Biochemist: The target is a thiamine phosphate synthase/TenI domain-containing protein from unclassified Gammaproteobacteria.

Its sequence is: MIIEAKFLPITPSVIPENFFSNIKELLKKSNFLIYRVNKDLFSIEHWEATKRIYEDNNGFIILHSNLRKYVPQENNIHLTSKHLMESDKKNVLFAGASCHNENEVKKALELDLDYILISPIKKLPNKNSPLGWERFSKLARLFPGPSFALGGMNLYDLNEAKLYGAQGIAGIRSFFNLQND

The starting nanobody is: QVQLQESGGGLVAAGGSLRLSCAASGNISRIYAVGWYRQAPGKERELVASINRGGTTNYADSVKGRFTISRDNAKNTVYLAMASLKPEDTAVYYCAAALKPSMRDGGYPEKYYNYWGQGTQVTVSS

The two are predicted to dock like this:
């Protein structure tokens, strides 16, 4: 049976004490992880330990582009929308990007990226107006590769996301159980 | 830096069986999937079967139930067991290796396969 990527966890900005037990549980639901921590808290040792756990368990780790300067040799990158729009060529083996509008999705298509995150779907505190599922669907249609919904997602949103053209959902809190929301 | 070598092709009567082997060497730690493709003369190359690092398999509809892809990690070899062969299965069979994972439903796009073997001929006679 083919197991498609349905869930795309993103690490919290601040690394929790139970982080490594959490990622062991996450590997039961997803082989992928976007490693995004506050750059002021970045530790090369923590990055390498996390990467080893994923690689030893048939997983794949992706470095957030805001951390690229700390791991310049890394070939699996998740681009911020700013870094996406600044890029002329895909210079890495595997790349995805955060996209919020048609221009950013078209840029991701132009660069032949491996996936995109479309956000924010639902209202979040201190965030721009949400896209909603209708706008998500229009944006996802422009990108022939996998699109993941981000922003206010929980695990129960998967089926709805698929109806609107997502391959899956991405998130932080739903995957790391930071406060038993 | 990955090399792939196919073996096991040949001539077989319809209804017969063959097992193809794809031995990988070089920097094999970077292989995320191996696929078997086939190409008959004058036809486009098509996926037959694939297997990823986690053991997930994918098959073309035309071979489901007849072909089985498997992997021996100790030998760094991927096999394609072909049963109930038909004349339509006649083609050159290629193994290919992908160096990045696929998030896509249905497995790996052909463009993800960066290394290809030289091919092995399978001929199924009536």
């Amino acid at each position: 049976m083919i197991i498609e990527a349905k869930f795309l966890p993103i690490t919290p900005s601040v690394i929790p004490e139970n982080f490594f037990s959490n990622i062991k549980e996450l590997l039961k639901k997803s082989n992928f992880l976007i490693y995004r921590v506050n750059k002021d808290l970045f530790s090369i040792e923590h990055w390498e330990a996390t990467k080893r756990i994923y690689e030893d368990n048939n997983g794949f780790i992706i470095l957030h582009s805001n951390l690229r300067k700390y791991v310049p040799q890394e070939n699996n990158i998740h681009l911020t929308s700013k870094h996406l729009m600044e890029s002329d060529k895909k210079n890495v083996l595997f790349a995805g990007a955060s996209c919020h509008n048609e221009n950013e999705v078209k840029k991701a298509l132009e660069l032949d990226l491996d996936y995109i995150l479309i956000s924010p779907i639902k209202k979040l505190p201190n965030k721009n107006s949400p896209l909603g599922w209708e706008r998500f669907s229009k944006l996802a249609r422009l990108f022939p590769g996998p699109s993941f919904a981000l922003g206010g997602m929980n695990l129960y949103d998967l089926n709805e996301a698929k109806l609107y053209g997502a391959q899956g959902i991405a998130g932080i809190r739903s995957f790391f159980n930071l406060q038993n929301d | 830096q990955v090399q792939l070598q196919e073996s096991g092709g040949g001539l077989v009567a319809a209804g017969g069986s063959l097992r193809l082997s794809c031995a990988a060497s070089g920097n094999i730690s970077r292989i995320y999937a191996v696929g078997w493709y086939r190409q008959a003369p004058g036809k486009e190359r098509e996926l037959v079967a694939s297997i990823n690092r986690g053991g997930t398999t994918n098959y073309a509809d035309s071979v489901k139930g007849r072909f089985t892809i498997s992997r021996d990690n100790a030998k760094n070899t991927v096999y394609l067991a072909m049963a109930s062969l038909k004349p339509e299965d006649t083609a050159v069979y290629y193994c290919a290796a992908a160096l990045k994972p696929s998030m896509r439903d249905g497995g790996y796009p052909e463009k993800y396969y960066n290394y290809w073997g030289q091919g092995t001929q399978v001929t199924v006679s009536s």

Structural biologist: All the structures and binding effects here come from computation, and none from measurement.

Biochemist: Numbering each chain sequentially, what happens with Gly54Trp and Asn58Met, both in the binder's CDR2?

Structural biologist: The pair is predicted to strengthen binding and becomes the running best. Gly54 only grazes the target's Asn58, whereas Trp54 lies against target Glu4, Asn31 and Asn58 and hydrogen-bonds to that last residue's backbone. The binder's own Asn58 touches target Ile2, but its methionine replacement finds no stable partner. The broad indole ring probably supplies the gain by covering surface that glycine cannot reach, though the two substitutions are not separated.

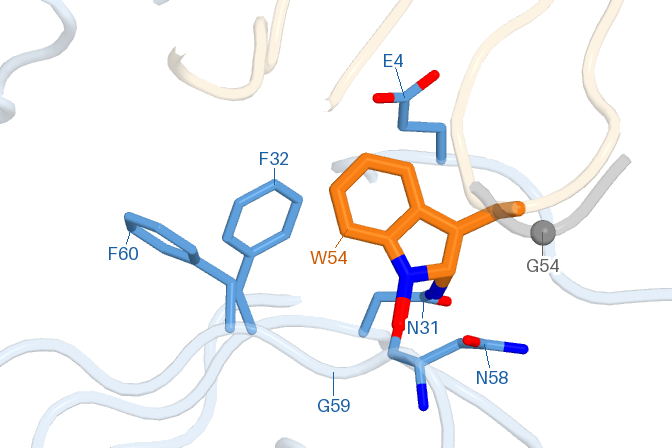
Gly54Trp near target Glu4, Asn31 and Asn58, with the old side chain in gray, the new one in orange and target residues in blue. Each close-up shows one of several predicted models, with close polar atoms joined by dashes; some don't hold up in repeat predictions, and the text doesn't count them.

Biochemist: On that background, what about Asn52Lys in CDR2 with Met103Ser in CDR3?

Structural biologist: That variant ranks far lower and cannot be placed reliably on the target. In the running best, Asn52 has no lasting contact, but Met103 nestles among target Ala5, Leu8, Phe32, Phe94, Tyr115, Pro146 and Phe148. A small, polar serine would leave this largely hydrophobic pocket unfilled. That seems the likelier cause, although the lysine may contribute.

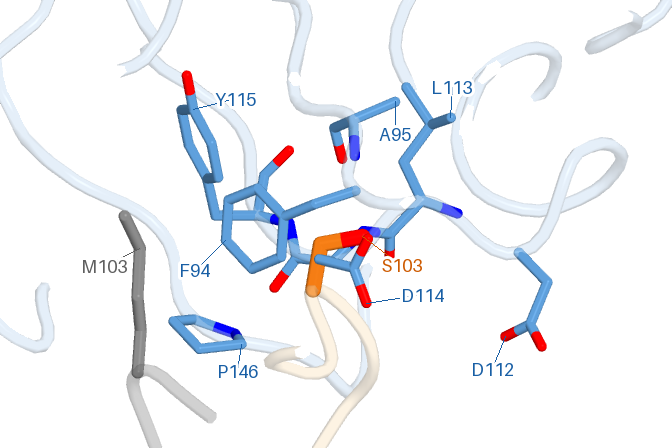
Met103Ser, with the variant superimposed on the earlier design's pose, near target Phe94, Tyr115 and Pro146.

Biochemist: How does Tyr32Phe in CDR1 fare alongside Pro101Tyr in CDR3?

Structural biologist: Together they are predicted to weaken binding greatly. Binder Tyr32 normally leans on target Phe60, while Pro101 fits against target Phe32, Phe60 and Phe94, an aromatic patch formed by strands. The variant has no dependable binding geometry, so its contacts are unknown. A bulky tyrosine may not fit where the compact proline sits, but either substitution could be involved.

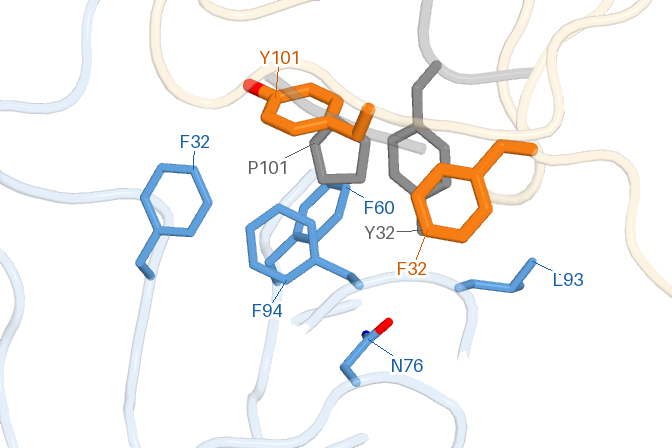
Pro101Tyr and Tyr32Phe in the binder, shown with target Phe32, Phe60 and Phe94.

Biochemist: And Ser102Arg with Tyr112Asn, both in CDR3?

Structural biologist: This ranks lower than the running best. Ser102 only brushes target Phe32, and arginine does little more, skimming target Ile3 as well. Tyr112 hydrogen-bonds to target Asp114, a link that the shorter asparagine does not make. Some contacts appear elsewhere, including binder Leu99 against target Leu93, but Trp54 leaves target Asn31 and Met103 leaves target Pro146. Losing the tyrosine's reach plausibly accounts for part of the cost.

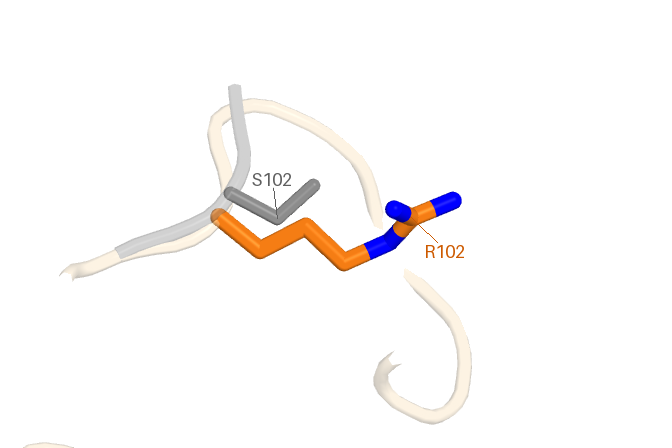
Ser102Arg, with no target residue near enough to be drawn.

Biochemist: What does the binder's Tyr32Val do alone?

Structural biologist: It is predicted to weaken binding sharply. Valine loses the tyrosine's contact with target Phe60, and over in CDR3, Asp105 loses both its packing and its backbone hydrogen bond with target Gln167. I infer that a large ring here may help support CDR3, in addition to touching the target.

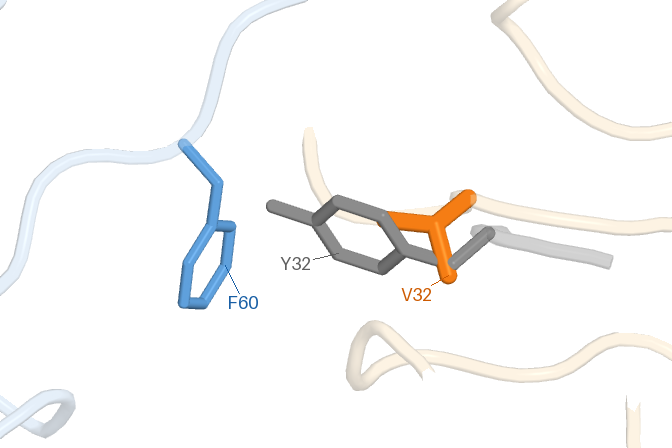
Tyr32Val in the binder, shown with target Phe60.

Biochemist: Suppose CDR3 takes Ser102Ala and Tyr112Asp.

Structural biologist: Then the design ranks far lower. Alanine, like serine, hardly meets target Phe32. The new aspartate, however, replaces a hydrogen bond to target Asp114 with a nearby negative charge. Trp54 also loses its packing against target Asn31 and its bond to the backbone of target Asn58. Repulsion could explain why this fares worse than the asparagine variant, although the accompanying substitutions differ too.

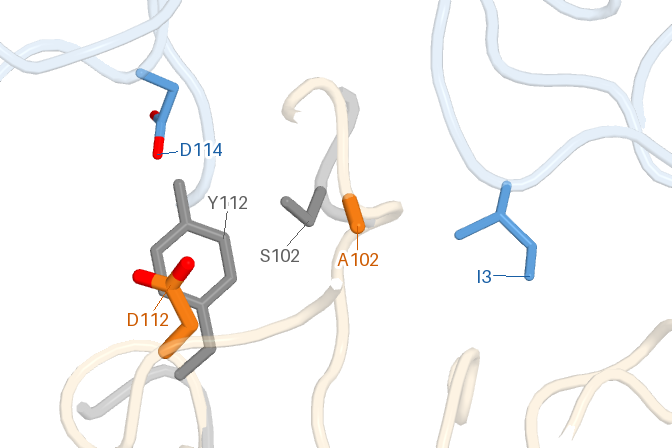
Ser102Ala and Tyr112Asp, shown with target Ile3 and Asp114.

Biochemist: Back in CDR2, what is the effect of Trp54His?

Structural biologist: Histidine is predicted to weaken binding. It still rests against target Asn31 and Asn58 and hydrogen-bonds to both, but it lacks tryptophan's contact with target Glu4. This suggests that the area covered by the ring matters here, and that hydrogen bonds do not make up for a smaller one. Trp54 stays.

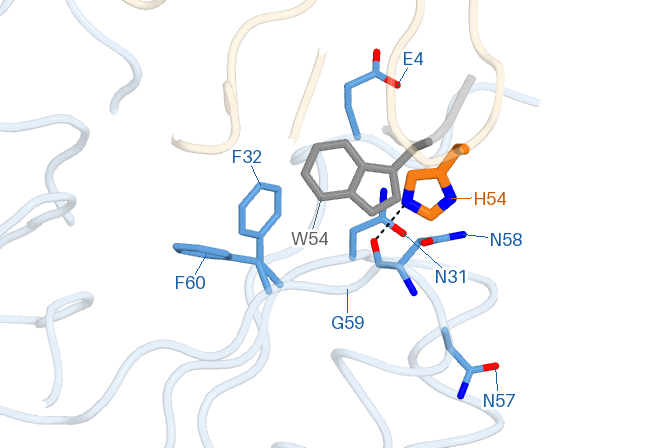
Trp54His beside target Glu4, Asn31 and Asn58.

Biochemist: What about Lys100Met in CDR3?

Structural biologist: It ranks far lower than the running best. Lysine does two jobs: its hydrocarbon stretch lies along target Leu93 and Phe94, and its charged tip forms a salt bridge with target Asp114. Methionine keeps the packing but cannot form the bridge, and neighbouring Pro101 loses touch with target Phe94. The positive charge therefore looks important.

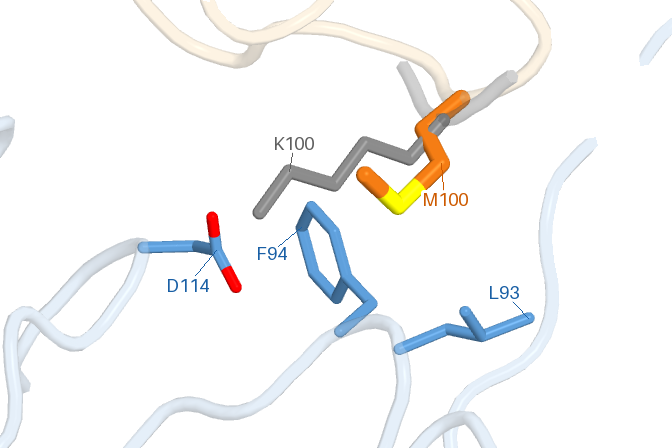
Lys100Met beside target Leu93, Phe94 and Asp114.

Biochemist: How do Asp105Thr and Tyr112Phe do together in that loop?

Structural biologist: They are predicted to weaken binding. Thr105 still touches target Gln167, but without the backbone hydrogen bond seen with aspartate. Phe112 lacks the hydroxyl that bonds to target Asp114 and makes only glancing contact with it. Each substitution removes a polar link, so either or both may be responsible.

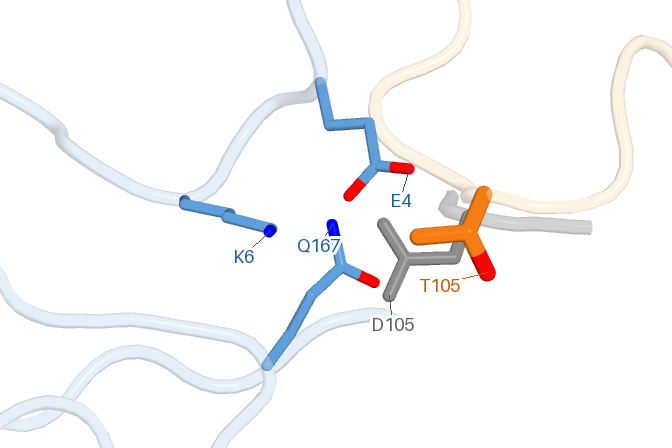
Asp105Thr near target Glu4, Lys6 and Gln167.

Biochemist: And Pro101Val by itself?

Structural biologist: Valine ranks far lower. It meets the same target rings as proline, Phe32, Phe60 and Phe94, so the local contacts do not explain the drop. Further along the loop, Arg104 loses its hydrogen bond to the backbone of target Pro144. Proline restricts backbone rotation, and it may hold CDR3 in a shape that suits this surface.

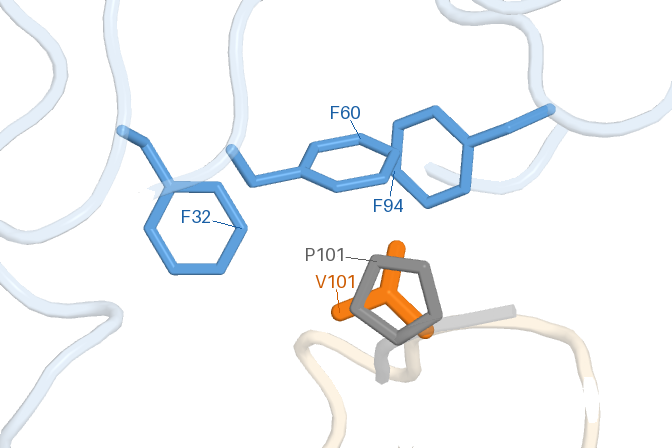
Pro101Val against target Phe32, Phe60 and Phe94.

Biochemist: What does Lys100Leu give?

Structural biologist: It is predicted to weaken binding, though less severely than methionine does. Leucine retains the contact with target Leu93 but loses Phe94 and the salt bridge to Asp114. Binder Pro101 again parts from target Phe94. The missing charge fits both results, but the contacts do not show why leucine is the milder substitution.

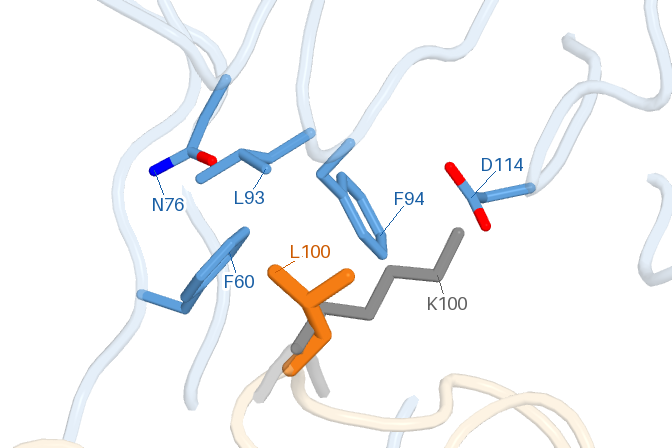
Lys100Leu with target Leu93, Phe94 and Asp114.

Biochemist: What if Lys100Ile comes with Lys111Arg, also in CDR3?

Structural biologist: That combination ranks far lower. Isoleucine lies against target Leu93 and Phe94 without a salt bridge. Lys111 pairs with target Asp112, while Arg111 reaches both Asp112 and Asp114, though it also sits near the target's positive Lys90. The binder shifts, losing the hydrogen bonds from Arg104 to target Pro144 and from Asp105 to target Gln167. Bridging to Asp114 from another position apparently does not replace Lys100 in this variant.

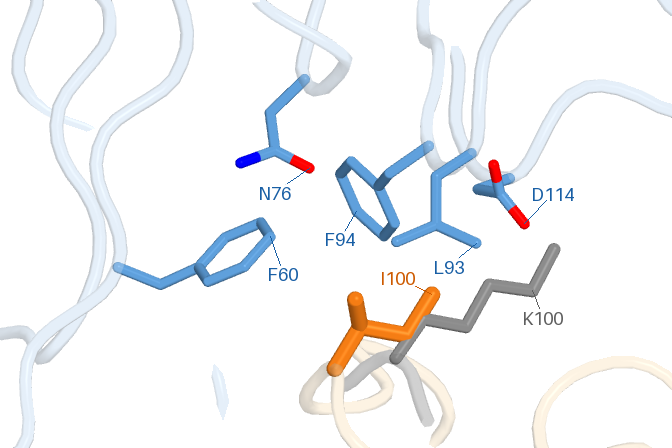
Lys100Ile near target Phe60, Leu93, Phe94 and Asp114.

Biochemist: How does Pro101Met compare with the running best?

Structural biologist: It ranks lower. Methionine preserves the contacts with target Phe32, Phe60 and Phe94, but binder Met103 loses target Pro146. As with valine, a hydrophobic replacement covers the patch while a contact further along the loop disappears, consistent with proline shaping CDR3. The smaller penalty might reflect methionine adapting more easily than the branched valine.

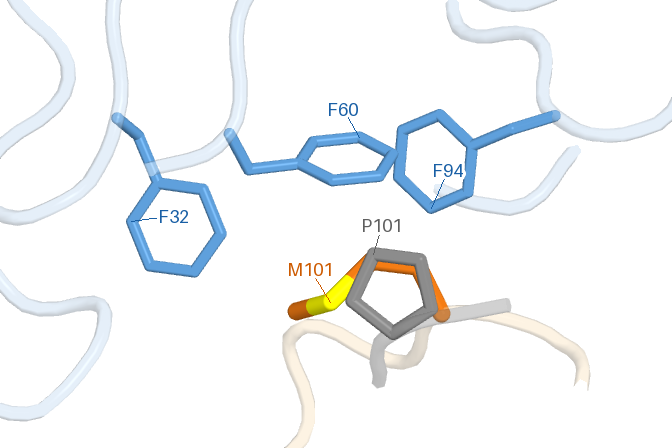
Pro101Met against target Phe32, Phe60 and Phe94.

Biochemist: What happens with Tyr108Thr in CDR3?

Structural biologist: Threonine is predicted to strengthen binding, and it joins Trp54 and Met58 in the running best. Neither the old nor the new residue makes a persistent contact with the target, so the interface offers no direct explanation. An effect on the loop's conformation is possible, but that is conjecture.

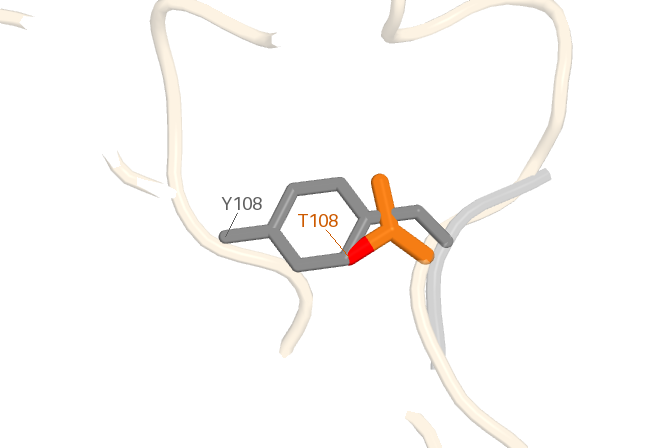
Tyr108Thr, with no target residue close enough to appear.

Biochemist: From there, what about Met103Phe with Tyr112Arg?

Structural biologist: The pair is predicted to weaken binding greatly, and no trustworthy arrangement of the complex emerges. Met103 ordinarily fills the hydrophobic pocket, and Tyr112 bonds to target Asp114. A rigid phenyl ring may fit the pocket less well than flexible methionine, and arginine may have unsuitable geometry despite its complementary charge. Their effects cannot be told apart.

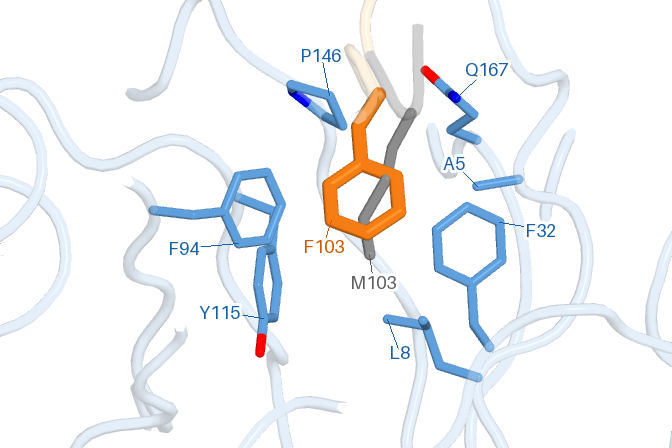
Met103Phe among target Ala5, Leu8, Phe32, Phe94, Tyr115 and Pro146.

Biochemist: And Tyr32Phe in CDR1 combined with Arg104Tyr in CDR3?

Structural biologist: This variant ranks higher, and both substitutions are kept. Arg104 touches target Pro146 and bonds to the backbone of Pro144. Tyr104 gives up that bond and lies against Gly145 and Pro146, a target loop that plausibly suits a flat ring. Binder Phe32 no longer holds the contact with target Phe60, but Trp54 now reaches target Gly59 and Phe60. Trp54 also sheds hydrogen bonds, and binder Arg53 leaves target Asn58.

The new packing may outweigh those losses, though neither substitution can take sole credit. Since Tyr32Phe is tolerated here, Pro101Tyr looks the likelier problem in their earlier pairing.

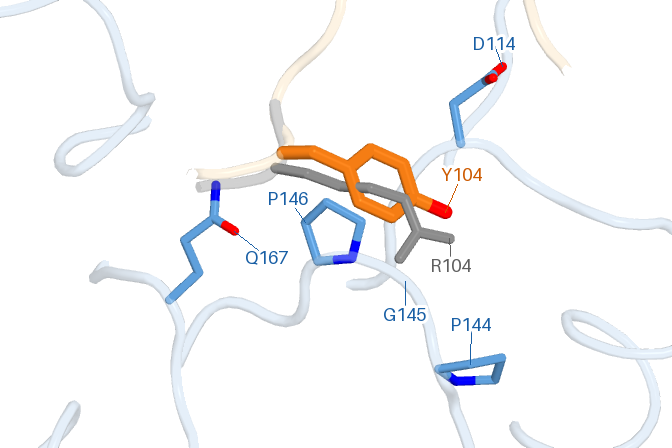
Arg104Tyr beside target Pro144, Gly145 and Pro146.

Biochemist: Which design is best overall?

Structural biologist: The one carrying Tyr32Phe, Gly54Trp, Asn58Met, Arg104Tyr and Tyr108Thr. It ranks far higher than the starting nanobody, and its interface is predicted with confidence. In that model, Trp54 spreads over target Asn31, Phe32, Asn58, Gly59 and Phe60, while binder Thr56 and Met58 touch target Ile3.

Its sequence is: QVQLQESGGGLVAAGGSLRLSCAASGNISRIFAVGWYRQAPGKERELVASINRWGTTMYADSVKGRFTISRDNAKNTVYLAMASLKPEDTAVYYCAAALKPSMYDGGTPEKYYNYWGQGTQVTVSS

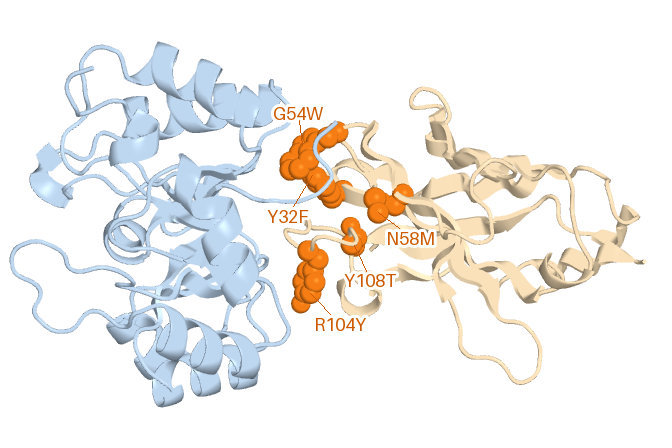
The whole final complex, with the target in pale blue, the binder in pale orange and the side chains that differ from the start as orange spheres.

Biochemist: So what does this target want from a binder?

Structural biologist: The predictions favor a CDR3 that fits the target's hydrophobic strands, with proline at 101 against the aromatic patch and methionine at 103 in the pocket, although Met103 is only ever replaced alongside another residue. At the acidic edge, they favor Lys100 and Tyr112 engaging target Asp114, with Lys111 paired to target Asp112. Binder Asp105 adds a backbone hydrogen bond to target Gln167.

Around that core, the preference is for aromatic side chains: tryptophan over histidine at 54, a ring at 32 and, on the evidence of a paired substitution, tyrosine at 104. Threonine is preferred to tyrosine at 108 for reasons that remain unclear. The predictions argue against removing the charge at 100, replacing the proline, shrinking the side chains at 32 or 103, or putting an acid next to target Asp114. At 100 and 101 especially, a replacement can keep the hydrophobic contacts and still be predicted to weaken binding.